Biochemist: A histidine, the one that carries the phosphoryl group, sits in the site this antibody Fv faces on phosphocarrier protein HPr from Eubacteriales.

The target is: MVKRKVVVVAKAGLHARPANLLTKEAQHFHSSVEISVGGSLYNAKSLIGILAAGVDCGTEIEVVCDGTDEKEACEAVTNLITGGMGE

The starting design is: VH: QVQLQESGPGLVKPSETLSLTCTVSGFSVSYGSIHWVRQAPGKGLEWLGVIFSIGIPLYNTPFTSRLTISVDTSKNQFSLKLSSVTAADTAVYYCARQKNQGLKHWGQGTLVTVSS VL: EIVLTQSPDFQSVTPKEKVTITCRASQSVGNGVHWYQQKPDQSPKLLIKHGKQLVSGIPSRFSGSGSGTDFTLTINSLEAEDAATYYCQQGFGPLWTFGQGTKLEIK

This is the structural model for those sequences.
């Protein structure tokens, strides 16, 4: 299991198009991929899960990956988030 | 500043459809979710459902057959329709904006009375 | 459905006293409990998010604690304007729920 804290910099937060991009990226990996918001875990492979987390721009979250490709998943997902998710 | 305002008829007849509008300002409808919550007179808060920023609604289980939540992004308006109402649907209805997992901004609420 | 049960339903309190309100979830919700204050004829107001995070602009006499299934809202040194009904709400599940409410009155 690998964990990494990141700040969401996308203007839309994890809503709309950023939520779609995050979900698609997480789905590339075999490992479970979750985001922790306020100590609650949300499945990053679920678009509804990400939207329900309600993450706004500037929020610190933790990316949690667990599985055979956990290091690759965590790196890819955190890079997407810190890169602004196309915004 | 974020503002939300509920509007609609104050009186609805039993078996008809309750129809409400939530007009919003001060934020983009693409950046957040709007929830509907009601409160029967003298009672607690009851969560009805949400519409996510991509226009997908999610309804509380008792309301899945009667409730429709929608958005008109060109008008910055959200709508609630509740069909086949009874006296049990008499309540103050709120729309509220989600920030993270909490409801940070609330409208003032509008009372809807279901009576013959 | 995740049921939130508050205790007590009602409490009569004296100014300057410490007040504690509890919220118990029927299953673990992590830190996903939020607290609201509702004064008569007003909309609810968010006080505490994620179990313990004080919302900007809320007086420091309010605090929250707990995780999992047991959560507490504390008002240190109650003031008269704190007379209200208090609700907990869980946002962990996709379907949200509120507690039944705790009404505080001033003696």
């Amino acid at each position: 299991m690998v964990k990494r804290k990141v700040v969401v910099v996308a203007k839309a937060g994890l809503h709309a198009r950023p939520a779609n991009l995050l979900t698609k990226e997480a789905q590339h990996f075999h490992s479970s991929v979750e985001i922790s918001v306020g100590g609650s875990l949300y499945n990053a492979k679920s678009l509804i899960g990400i939207l329900a987390a309600g993450v706004d721009c500037g929020t610190e979250i933790e990316v949690v990956c667990d599985g055979t490709d956990e290091k690759e998943a965590c790196e890819a997902v955190t890079n997407l988030i810190t890169g602004g998710m196309g915004e | 500043q974020v503002q939300l305002q509920e509007s609609g008829p104050g009186l609805v007849k039993p078996s008809e459809t309750l129809s409400l509008t939530c007009t919003v300002s001060g934020f983009s409808v693409s950046y957040g979710s709007i929830h509907w919550v009601r409160q029967a007179p003298g009672k607690g808060l009851e969560w009805l459902g949400v519409i996510f920023s991509i226009g997908i609604p999610l309804y509380n289980t008792p309301f899945t057959s009667r409730l429709t939540i929608s958005v008109d992004t060109s008008k910055n308006q959200f709508s609630l329709k509740l069909s086949s109402v009874t006296a049990a649907d008499t309540a103050v209805y709120y729309c509220a904006r989600q920030k993270n997992q909490g409801l940070k901004h609330w409208g003032q609420g509008t009372l809807v009375t279901v009576s013959s | 459905e995740i049921v939130l049960t508050q205790s007590p339903d009602f409490q009569s309190v004296t100014p300057k006293e410490k007040v504690t309100i509890t919220c118990r979830a029927s299953q673990s919700v992590g830190n996903g409990v939020h607290w609201y204050q509702q004064k008569p004829d007003q909309s609810p107001k968010l006080l505490i998010k994620h179990g313990k995070q004080l919302v900007s602009g809320i007086p420091s006499r309010f605090s929250g604690s707990g995780s999992g299934t047991d959560f507490t809202l504390t008002i240190n040194s109650l003031e008269a304007e704190d007379a209200a009904t208090y609700y907990c709400q869980q946002g962990f599940g996709p379907l949200w729920t509120f507690g039944q409410g705790t009404k505080l009155e001033i003696k």

Structural biologist: All the structures and binding outcomes here are computational estimates, and none has been measured. Numbering runs sequentially along each chain. Antibody residues carry VH or VL, and the rest belong to the target.

Biochemist: VH S33, in CDR-H1, only grazes target L51. Does VH S33N reduce affinity?

Structural biologist: No, it raises predicted affinity, and the substitution is kept. The asparagine hydrogen-bonds to the backbone of L51, probably because its amide reaches farther than a hydroxyl. VH S53 also gains a hydrogen bond to H15, while VL N31 loses one to G38.

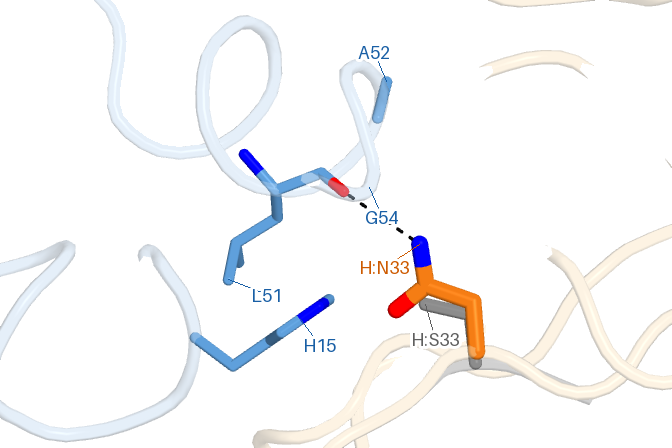
VH S33N near target H15, L51, A52 and G54, with the old side chain gray, the new one orange and target residues blue. In every panel, a dashed line is a polar contact in that particular model; a bond that most other predictions lack is treated as absent in the text.

Biochemist: VH I54 rests against A16 and L51, while VH Q101 lies against Y42 and hydrogen-bonds to it and to the A53 backbone. What is expected of VH I54G with VH Q101N?

Structural biologist: Probably unchanged binding, so neither is kept. Glycine makes no steady contact, and asparagine retains just the bond to Y42. The lost contacts appear dispensable.

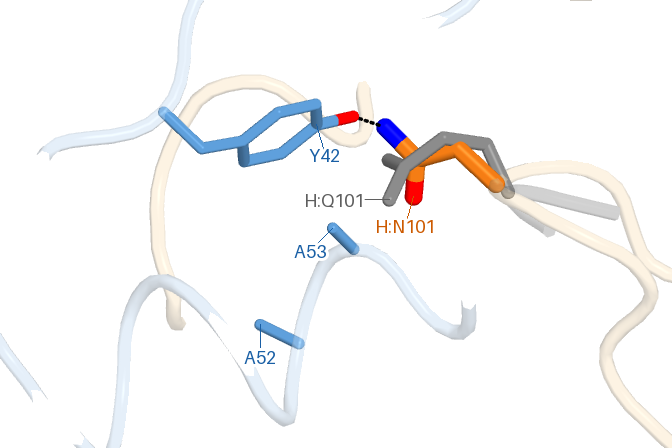
VH Q101N beside target Y42, A52 and A53.

Biochemist: VH F52, in CDR-H2, covers the helical residues I48, L51 and A52. Would VH F52I, together with VH Q101G at the Y42 contact, be a step backward?

Structural biologist: Yes, predicted binding worsens. Isoleucine reaches only L51, and glycine just brushes A53. New contacts from VH Y31 and VH N100 apparently fail to compensate, though either substitution could be responsible.

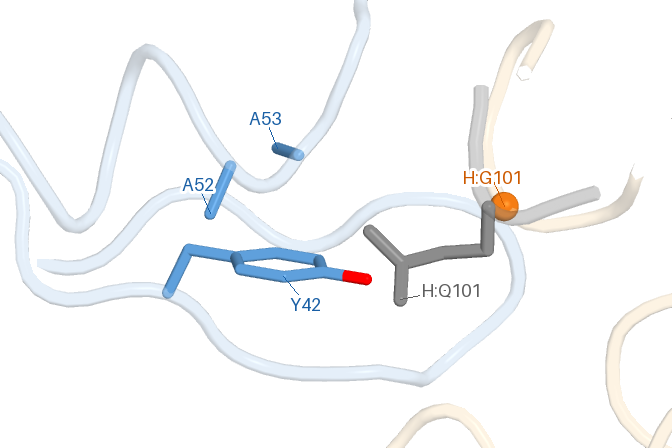
VH Q101G beside target Y42, A52 and A53.

Biochemist: VH G32 skims H15, and VL G30 has no steady contact. Does VH G32S with VL G30Q retain, exceed or fall short of the binding of the best design so far?

Structural biologist: It exceeds it by a large predicted margin, and both are carried forward. The serine has no steady contact, but the glutamine, in CDR-L1, lies against S40 and hydrogen-bonds to the L41 backbone. VL N31 gains a hydrogen bond to S40, and VH N100 bonds to D56. Gripping the target's strand plausibly helps, though this mutant doesn't separate the substitutions.

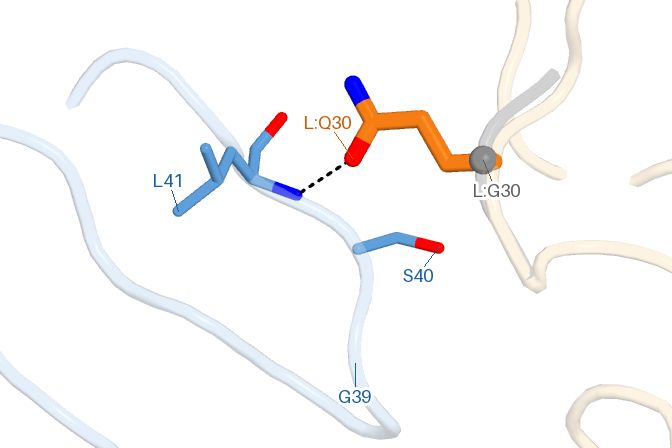
VL G30Q with target G39, S40 and L41.

Biochemist: VH N100, in CDR-H3, hydrogen-bonds to G54, D56 and T59. Is VH N100Y, with VH F52W at the helical patch, likely to be harmful?

Structural biologist: No, it is predicted to be neutral, and neither is kept. Tryptophan covers the same patch, suggesting room for a larger ring. Tyrosine holds only the backbone-to-backbone bond with G54, and a new salt bridge from VH R97 to D56 may offset the losses.

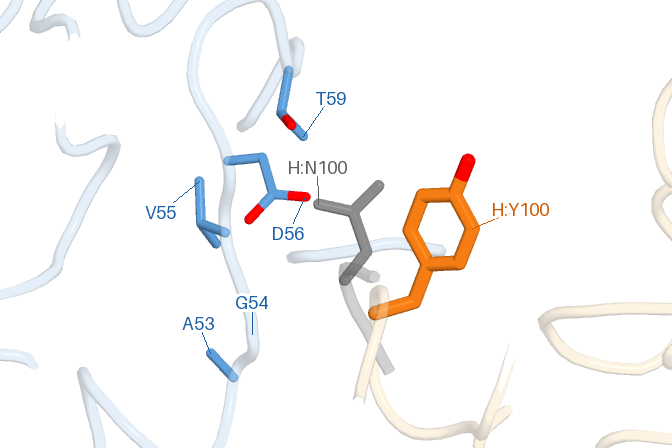
VH N100Y with target G54, D56 and T59.

Biochemist: VH K99 hardly reaches D56, and VH Q101 now contacts V37, Y42 and A53. Does VH K99R with VH Q101T reduce affinity?

Structural biologist: No, predicted affinity stays about the same, and the design stands. Arginine forms a salt bridge with D56, while threonine touches only A53. Gain and loss may cancel, or both may be minor.

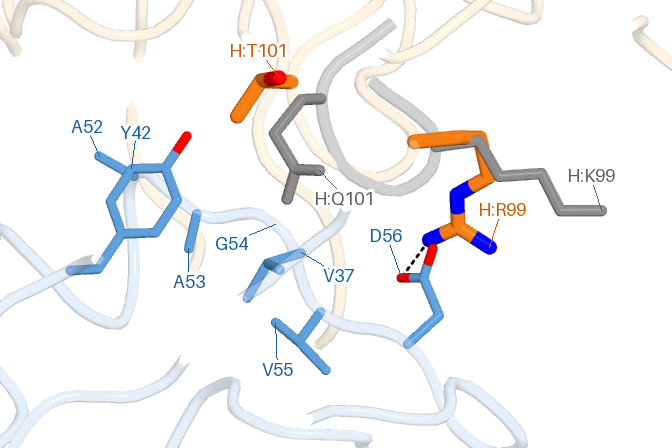
VH K99R and VH Q101T with target V37, Y42, A53 and D56.

Biochemist: VH S53 hydrogen-bonds to H15 and the A16 backbone, and VL V29 grazes S40. What is expected of VH S53P with VL V29P?

Structural biologist: Probably unchanged binding, so both are left behind. VH P53 still leans on H15 without the hydrogen bonds, and VL P29 still grazes S40. The serine hydroxyl seems to contribute little.

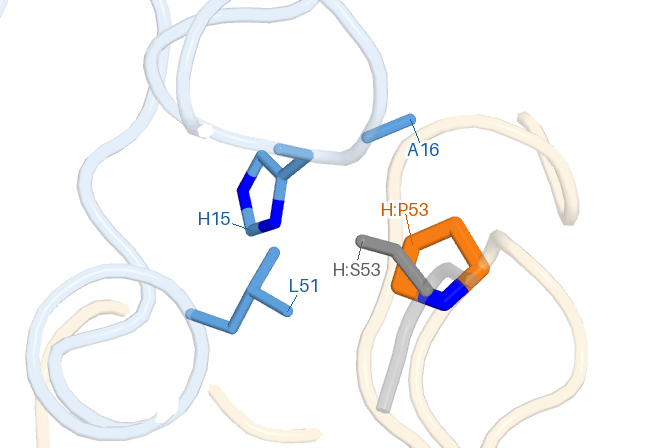
VH S53P near target H15, A16 and L51.

Biochemist: VL N31 hydrogen-bonds to G39 and S40. Would VL N31F, with VH F52R replacing the ring on I48, L51 and A52, be a step backward?

Structural biologist: Yes, modelled binding worsens greatly, and the antibody docks differently. Arginine now meets G83, G86 and the E87 backbone, while phenylalanine lies on V7, G58 and E60. A charge probably suits the nonpolar patch poorly, and phenylalanine lacks asparagine's bonding amide, so either could upset the original fit.

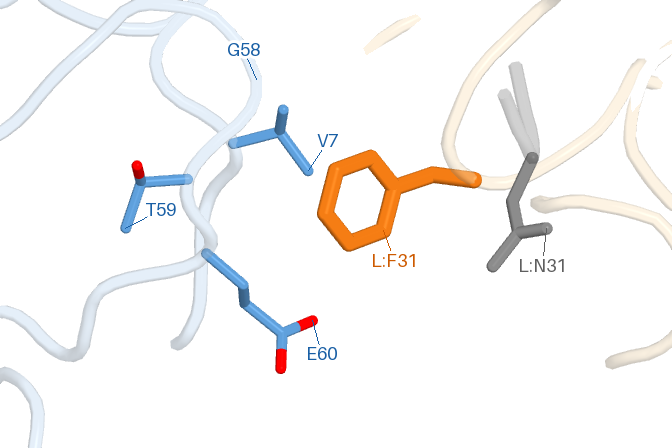
VL N31F near target V7, G58, T59 and E60, with the old binder laid onto the new pose.

Biochemist: VL G32 bonds to S40 through its backbone, and VL F92, in CDR-L3, rests on S40 and Y42. Does VL G32A with VL F92K match, exceed or fall short of the best design so far?

Structural biologist: It exceeds it in predicted binding, and both are kept. Alanine preserves the bond to S40, and lysine hydrogen-bonds to the L41 backbone. That strand may prefer a polar partner to a ring, but the alanine could also contribute.

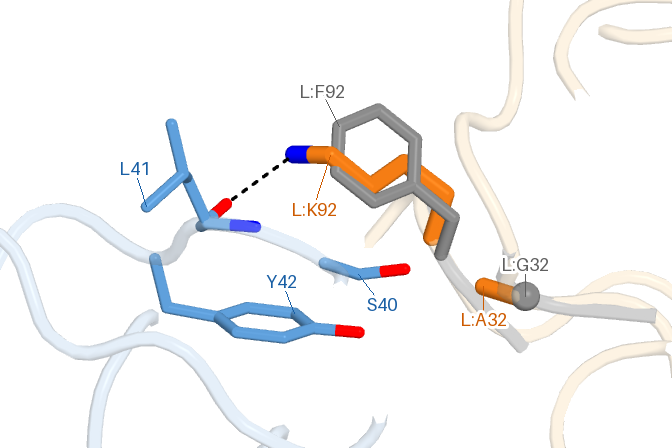
VL G32A and VL F92K with target S40, L41 and Y42.

Biochemist: VH F52 still covers its patch, and VH Q101 touches and hydrogen-bonds to Y42. Is VH F52Y with VH Q101N likely to be harmful?

Structural biologist: No, the prediction is neutral, and neither is adopted. Tyrosine covers I48, L51 and A52, while asparagine bonds to Y42 and the A52 backbone. Each seems to preserve the chemistry it replaces.

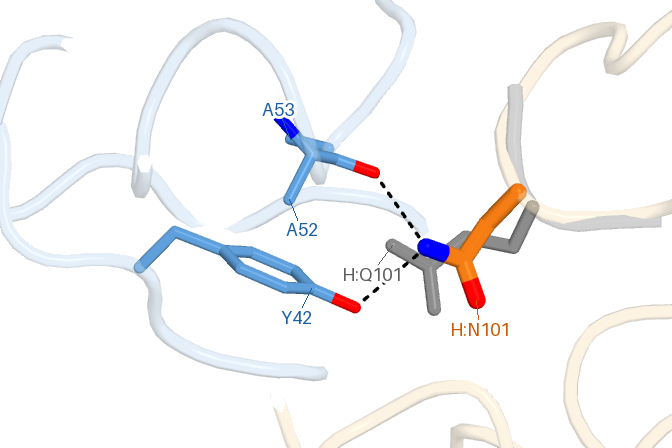
VH Q101N near target Y42, A52 and A53.

Biochemist: Suppose that same VH F52Y accompanies VL A32Y, where alanine's backbone bonds to S40. Does that reduce affinity?

Structural biologist: Yes, predicted affinity falls sharply. VH Y52 keeps its patch. VL Y32 contacts S40 and Y42 and bonds to the L41 backbone, but VL Q30 loses its hold on S40 and L41. Since VH F52Y is tolerated in the previous mutant, crowding by VL Y32 is the likelier cause.

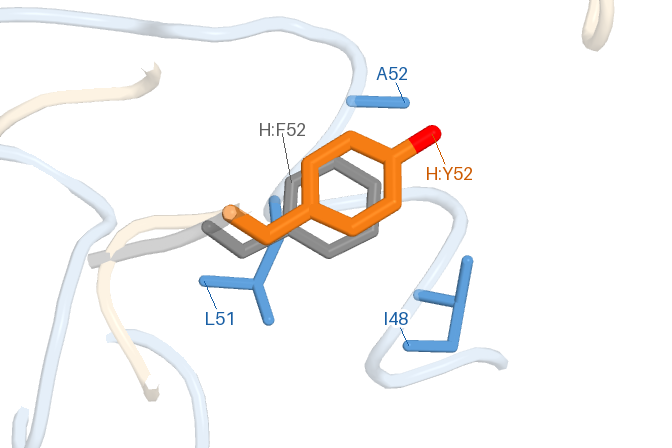
VH F52Y against target I48, L51 and A52.

Biochemist: VL Q30 lies against S40 and bonds to the L41 backbone. What is the expected outcome of VL Q30Y alone?

Structural biologist: Probably much diminished binding. Tyrosine rests on S40 and L41 without the hydrogen bond, and VL K92 loses its bond to L41 too. Packing apparently cannot replace those polar contacts.

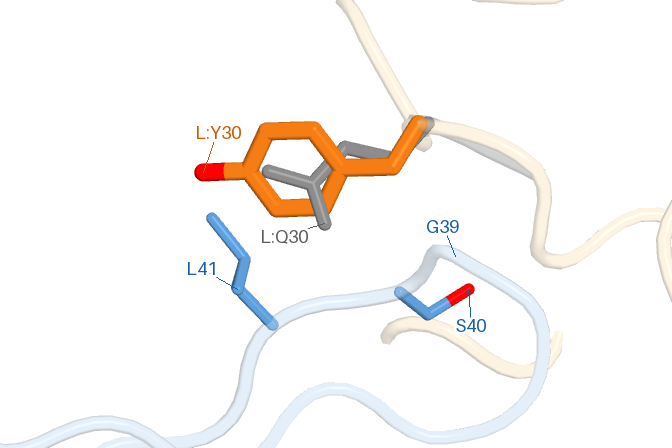
VL Q30Y with target G39, S40 and L41.

Biochemist: VH Y31 lies on the loop residues K11 and A12, with a backbone bond to H15, and VH I54 touches A16 and L51. Would VH Y31D with VH I54A be a step backward?

Structural biologist: No, the prediction is more like standing still, so neither is kept. Aspartate touches only A12 and alanine only L51, suggesting that bulk matters little at these positions.

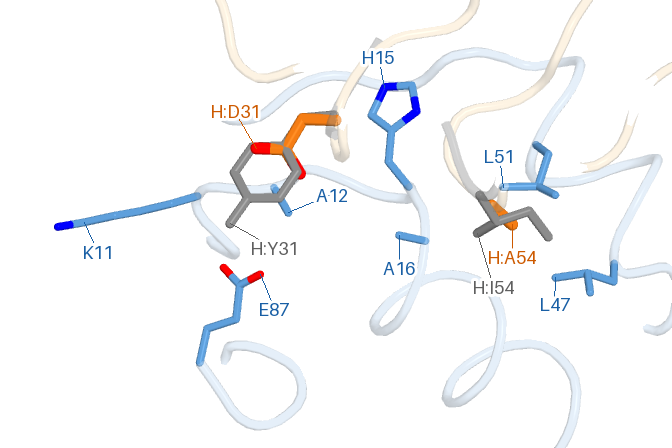
VH Y31D and VH I54A with target K11, A12, H15, A16 and L51.

Biochemist: VH N100 currently bonds to the G54 backbone and to T59. Does VH N100L retain, exceed or fall short of the present binding?

Structural biologist: It is predicted to retain it, and is not adopted. Leucine merely brushes D56, and VH Q101 stops packing against Y42. The asparagine's hydrogen bonds seem to add little net benefit, perhaps because water can replace them.

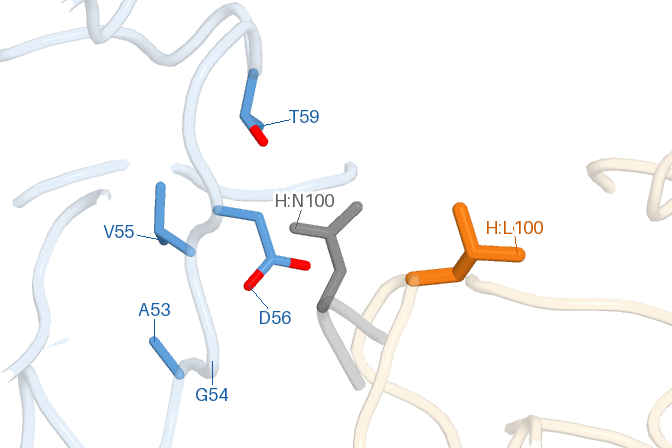
VH N100L with target G54, D56 and T59.

Biochemist: VH Y31 and VH S53 both hydrogen-bond to H15 and contact its loop. Is VH Y31M with VH S53G likely to be harmful?

Structural biologist: No, it is predicted to be neutral, and the design stays as it is. Methionine keeps A12 and the backbone bond to H15, while glycine has no steady contact. This loop again appears undemanding about side chains.

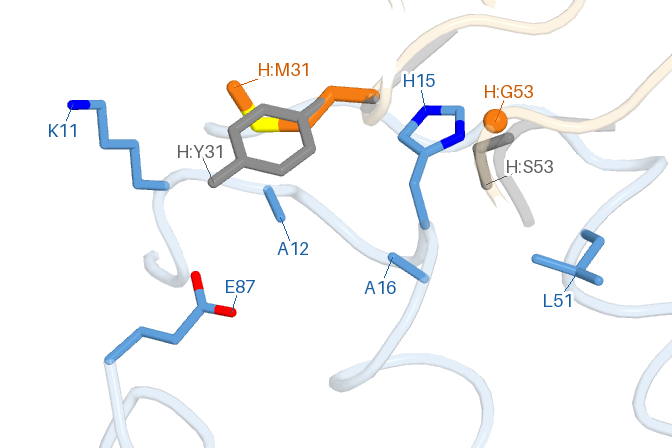
VH Y31M and VH S53G with target K11, A12, H15 and A16.

Biochemist: VL G91 only skims Y42. Does VL G91E, with VH N100S at the G54 and T59 contact, reduce affinity?

Structural biologist: Yes, it reduces computed affinity. The serine's backbone bonds to D56 and the glutamate's to Y42, while VH Q101 loses Y42 altogether. Other replacements of VH N100 are tolerated, so I suspect the glutamate's bulk or charge, but the contacts don't settle it.

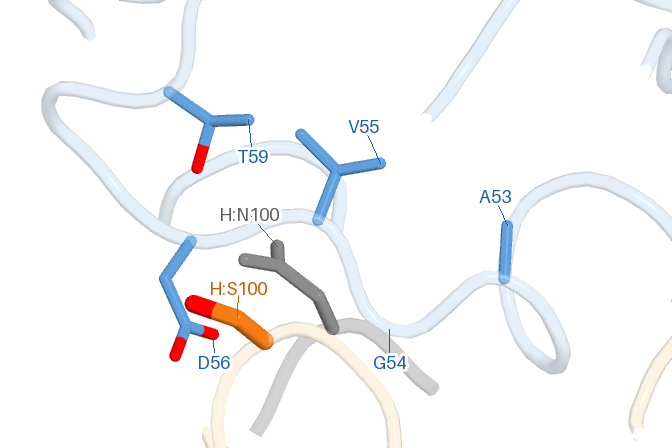
VH N100S with target G54, D56 and T59.

Biochemist: What is expected of VH F52G alone, at the ring covering I48, L51 and A52?

Structural biologist: Probably greatly diminished binding. Glycine makes no steady contact, and neighboring VH S53 loses its packing on H15 and its bond to A16. Burying that nonpolar patch appears central to the interface.

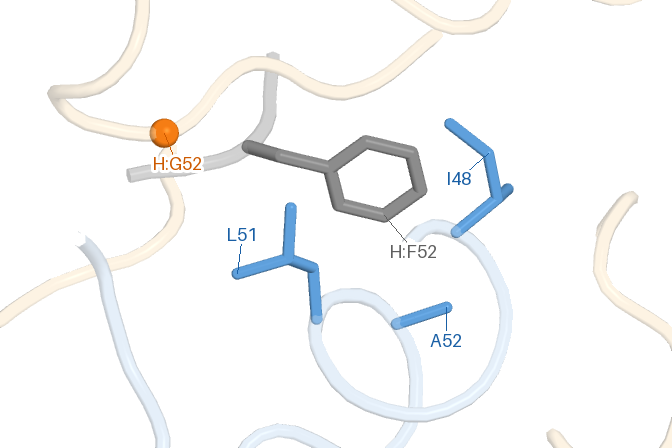
VH F52G against target I48, L51 and A52.

Biochemist: VH Q101 lies against Y42 and hydrogen-bonds to it. Would VH Q101N by itself be a step backward?

Structural biologist: No, predicted binding stands about still, and glutamine stays. Asparagine keeps the bond to Y42 and adds one to the A52 backbone, so the shorter amide seems to serve equally well.

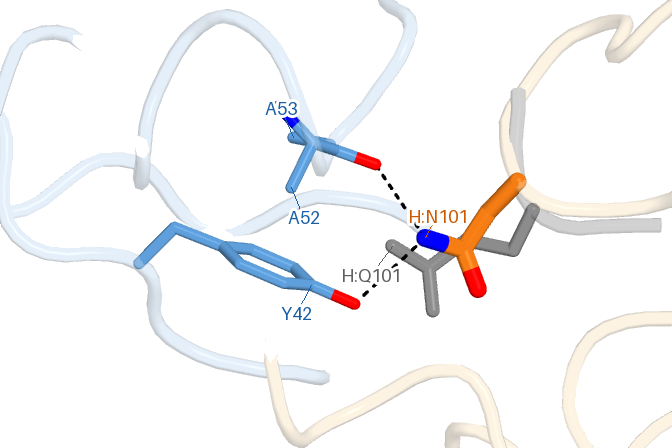
VH Q101N with target Y42, A52 and A53.

Biochemist: Which design is best overall?

Structural biologist: The one carrying VH G32S, VH S33N, VL G30Q, VL G32A and VL F92K. It is predicted to bind far better than the start, with a confidently modelled interface.

Its sequence is: VH: QVQLQESGPGLVKPSETLSLTCTVSGFSVSYSNIHWVRQAPGKGLEWLGVIFSIGIPLYNTPFTSRLTISVDTSKNQFSLKLSSVTAADTAVYYCARQKNQGLKHWGQGTLVTVSS VL: EIVLTQSPDFQSVTPKEKVTITCRASQSVQNAVHWYQQKPDQSPKLLIKHGKQLVSGIPSRFSGSGSGTDFTLTINSLEAEDAATYYCQQGKGPLWTFGQGTKLEIK

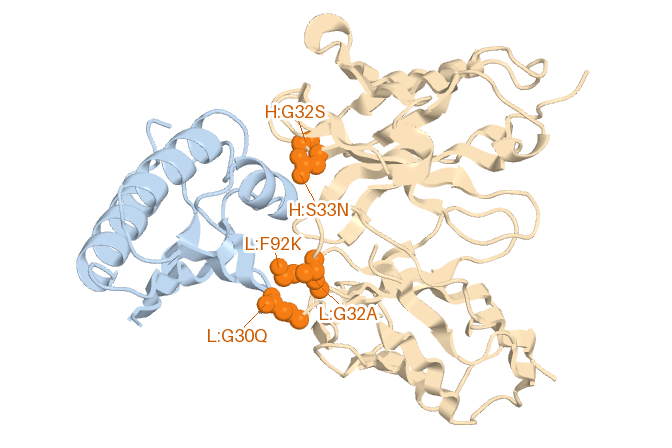
The whole final complex, with the target pale blue, the binder pale orange and side chains that differ from the start as orange spheres.

Biochemist: So what does this target want from a binder?

Structural biologist: The predictions favor an aromatic ring at VH 52 over I48, L51 and A52, whether phenylalanine, tyrosine or tryptophan. They also favor polar side chains that reach the target's backbone: asparagine at VH 33 for L51, and glutamine at VL 30 for L41. Lysine at VL 92 and a small alanine at VL 32 are favored as a pair, while serine at VH 32 has support only alongside VL Q30.

VH 31, 53, 54, 99 and 100 appear permissive, and VH 101 accepts either amide. The predictions argue against glycine at VH 52 and tyrosine at VL 30. Less certainly, because the evidence comes from paired substitutions, they disfavor isoleucine or arginine at VH 52, glycine at VH 101, large rings at VL 31 or VL 32, and glutamate at VL 91. Above all, they favor keeping the nonpolar helical patch covered and the L41 backbone hydrogen-bonded.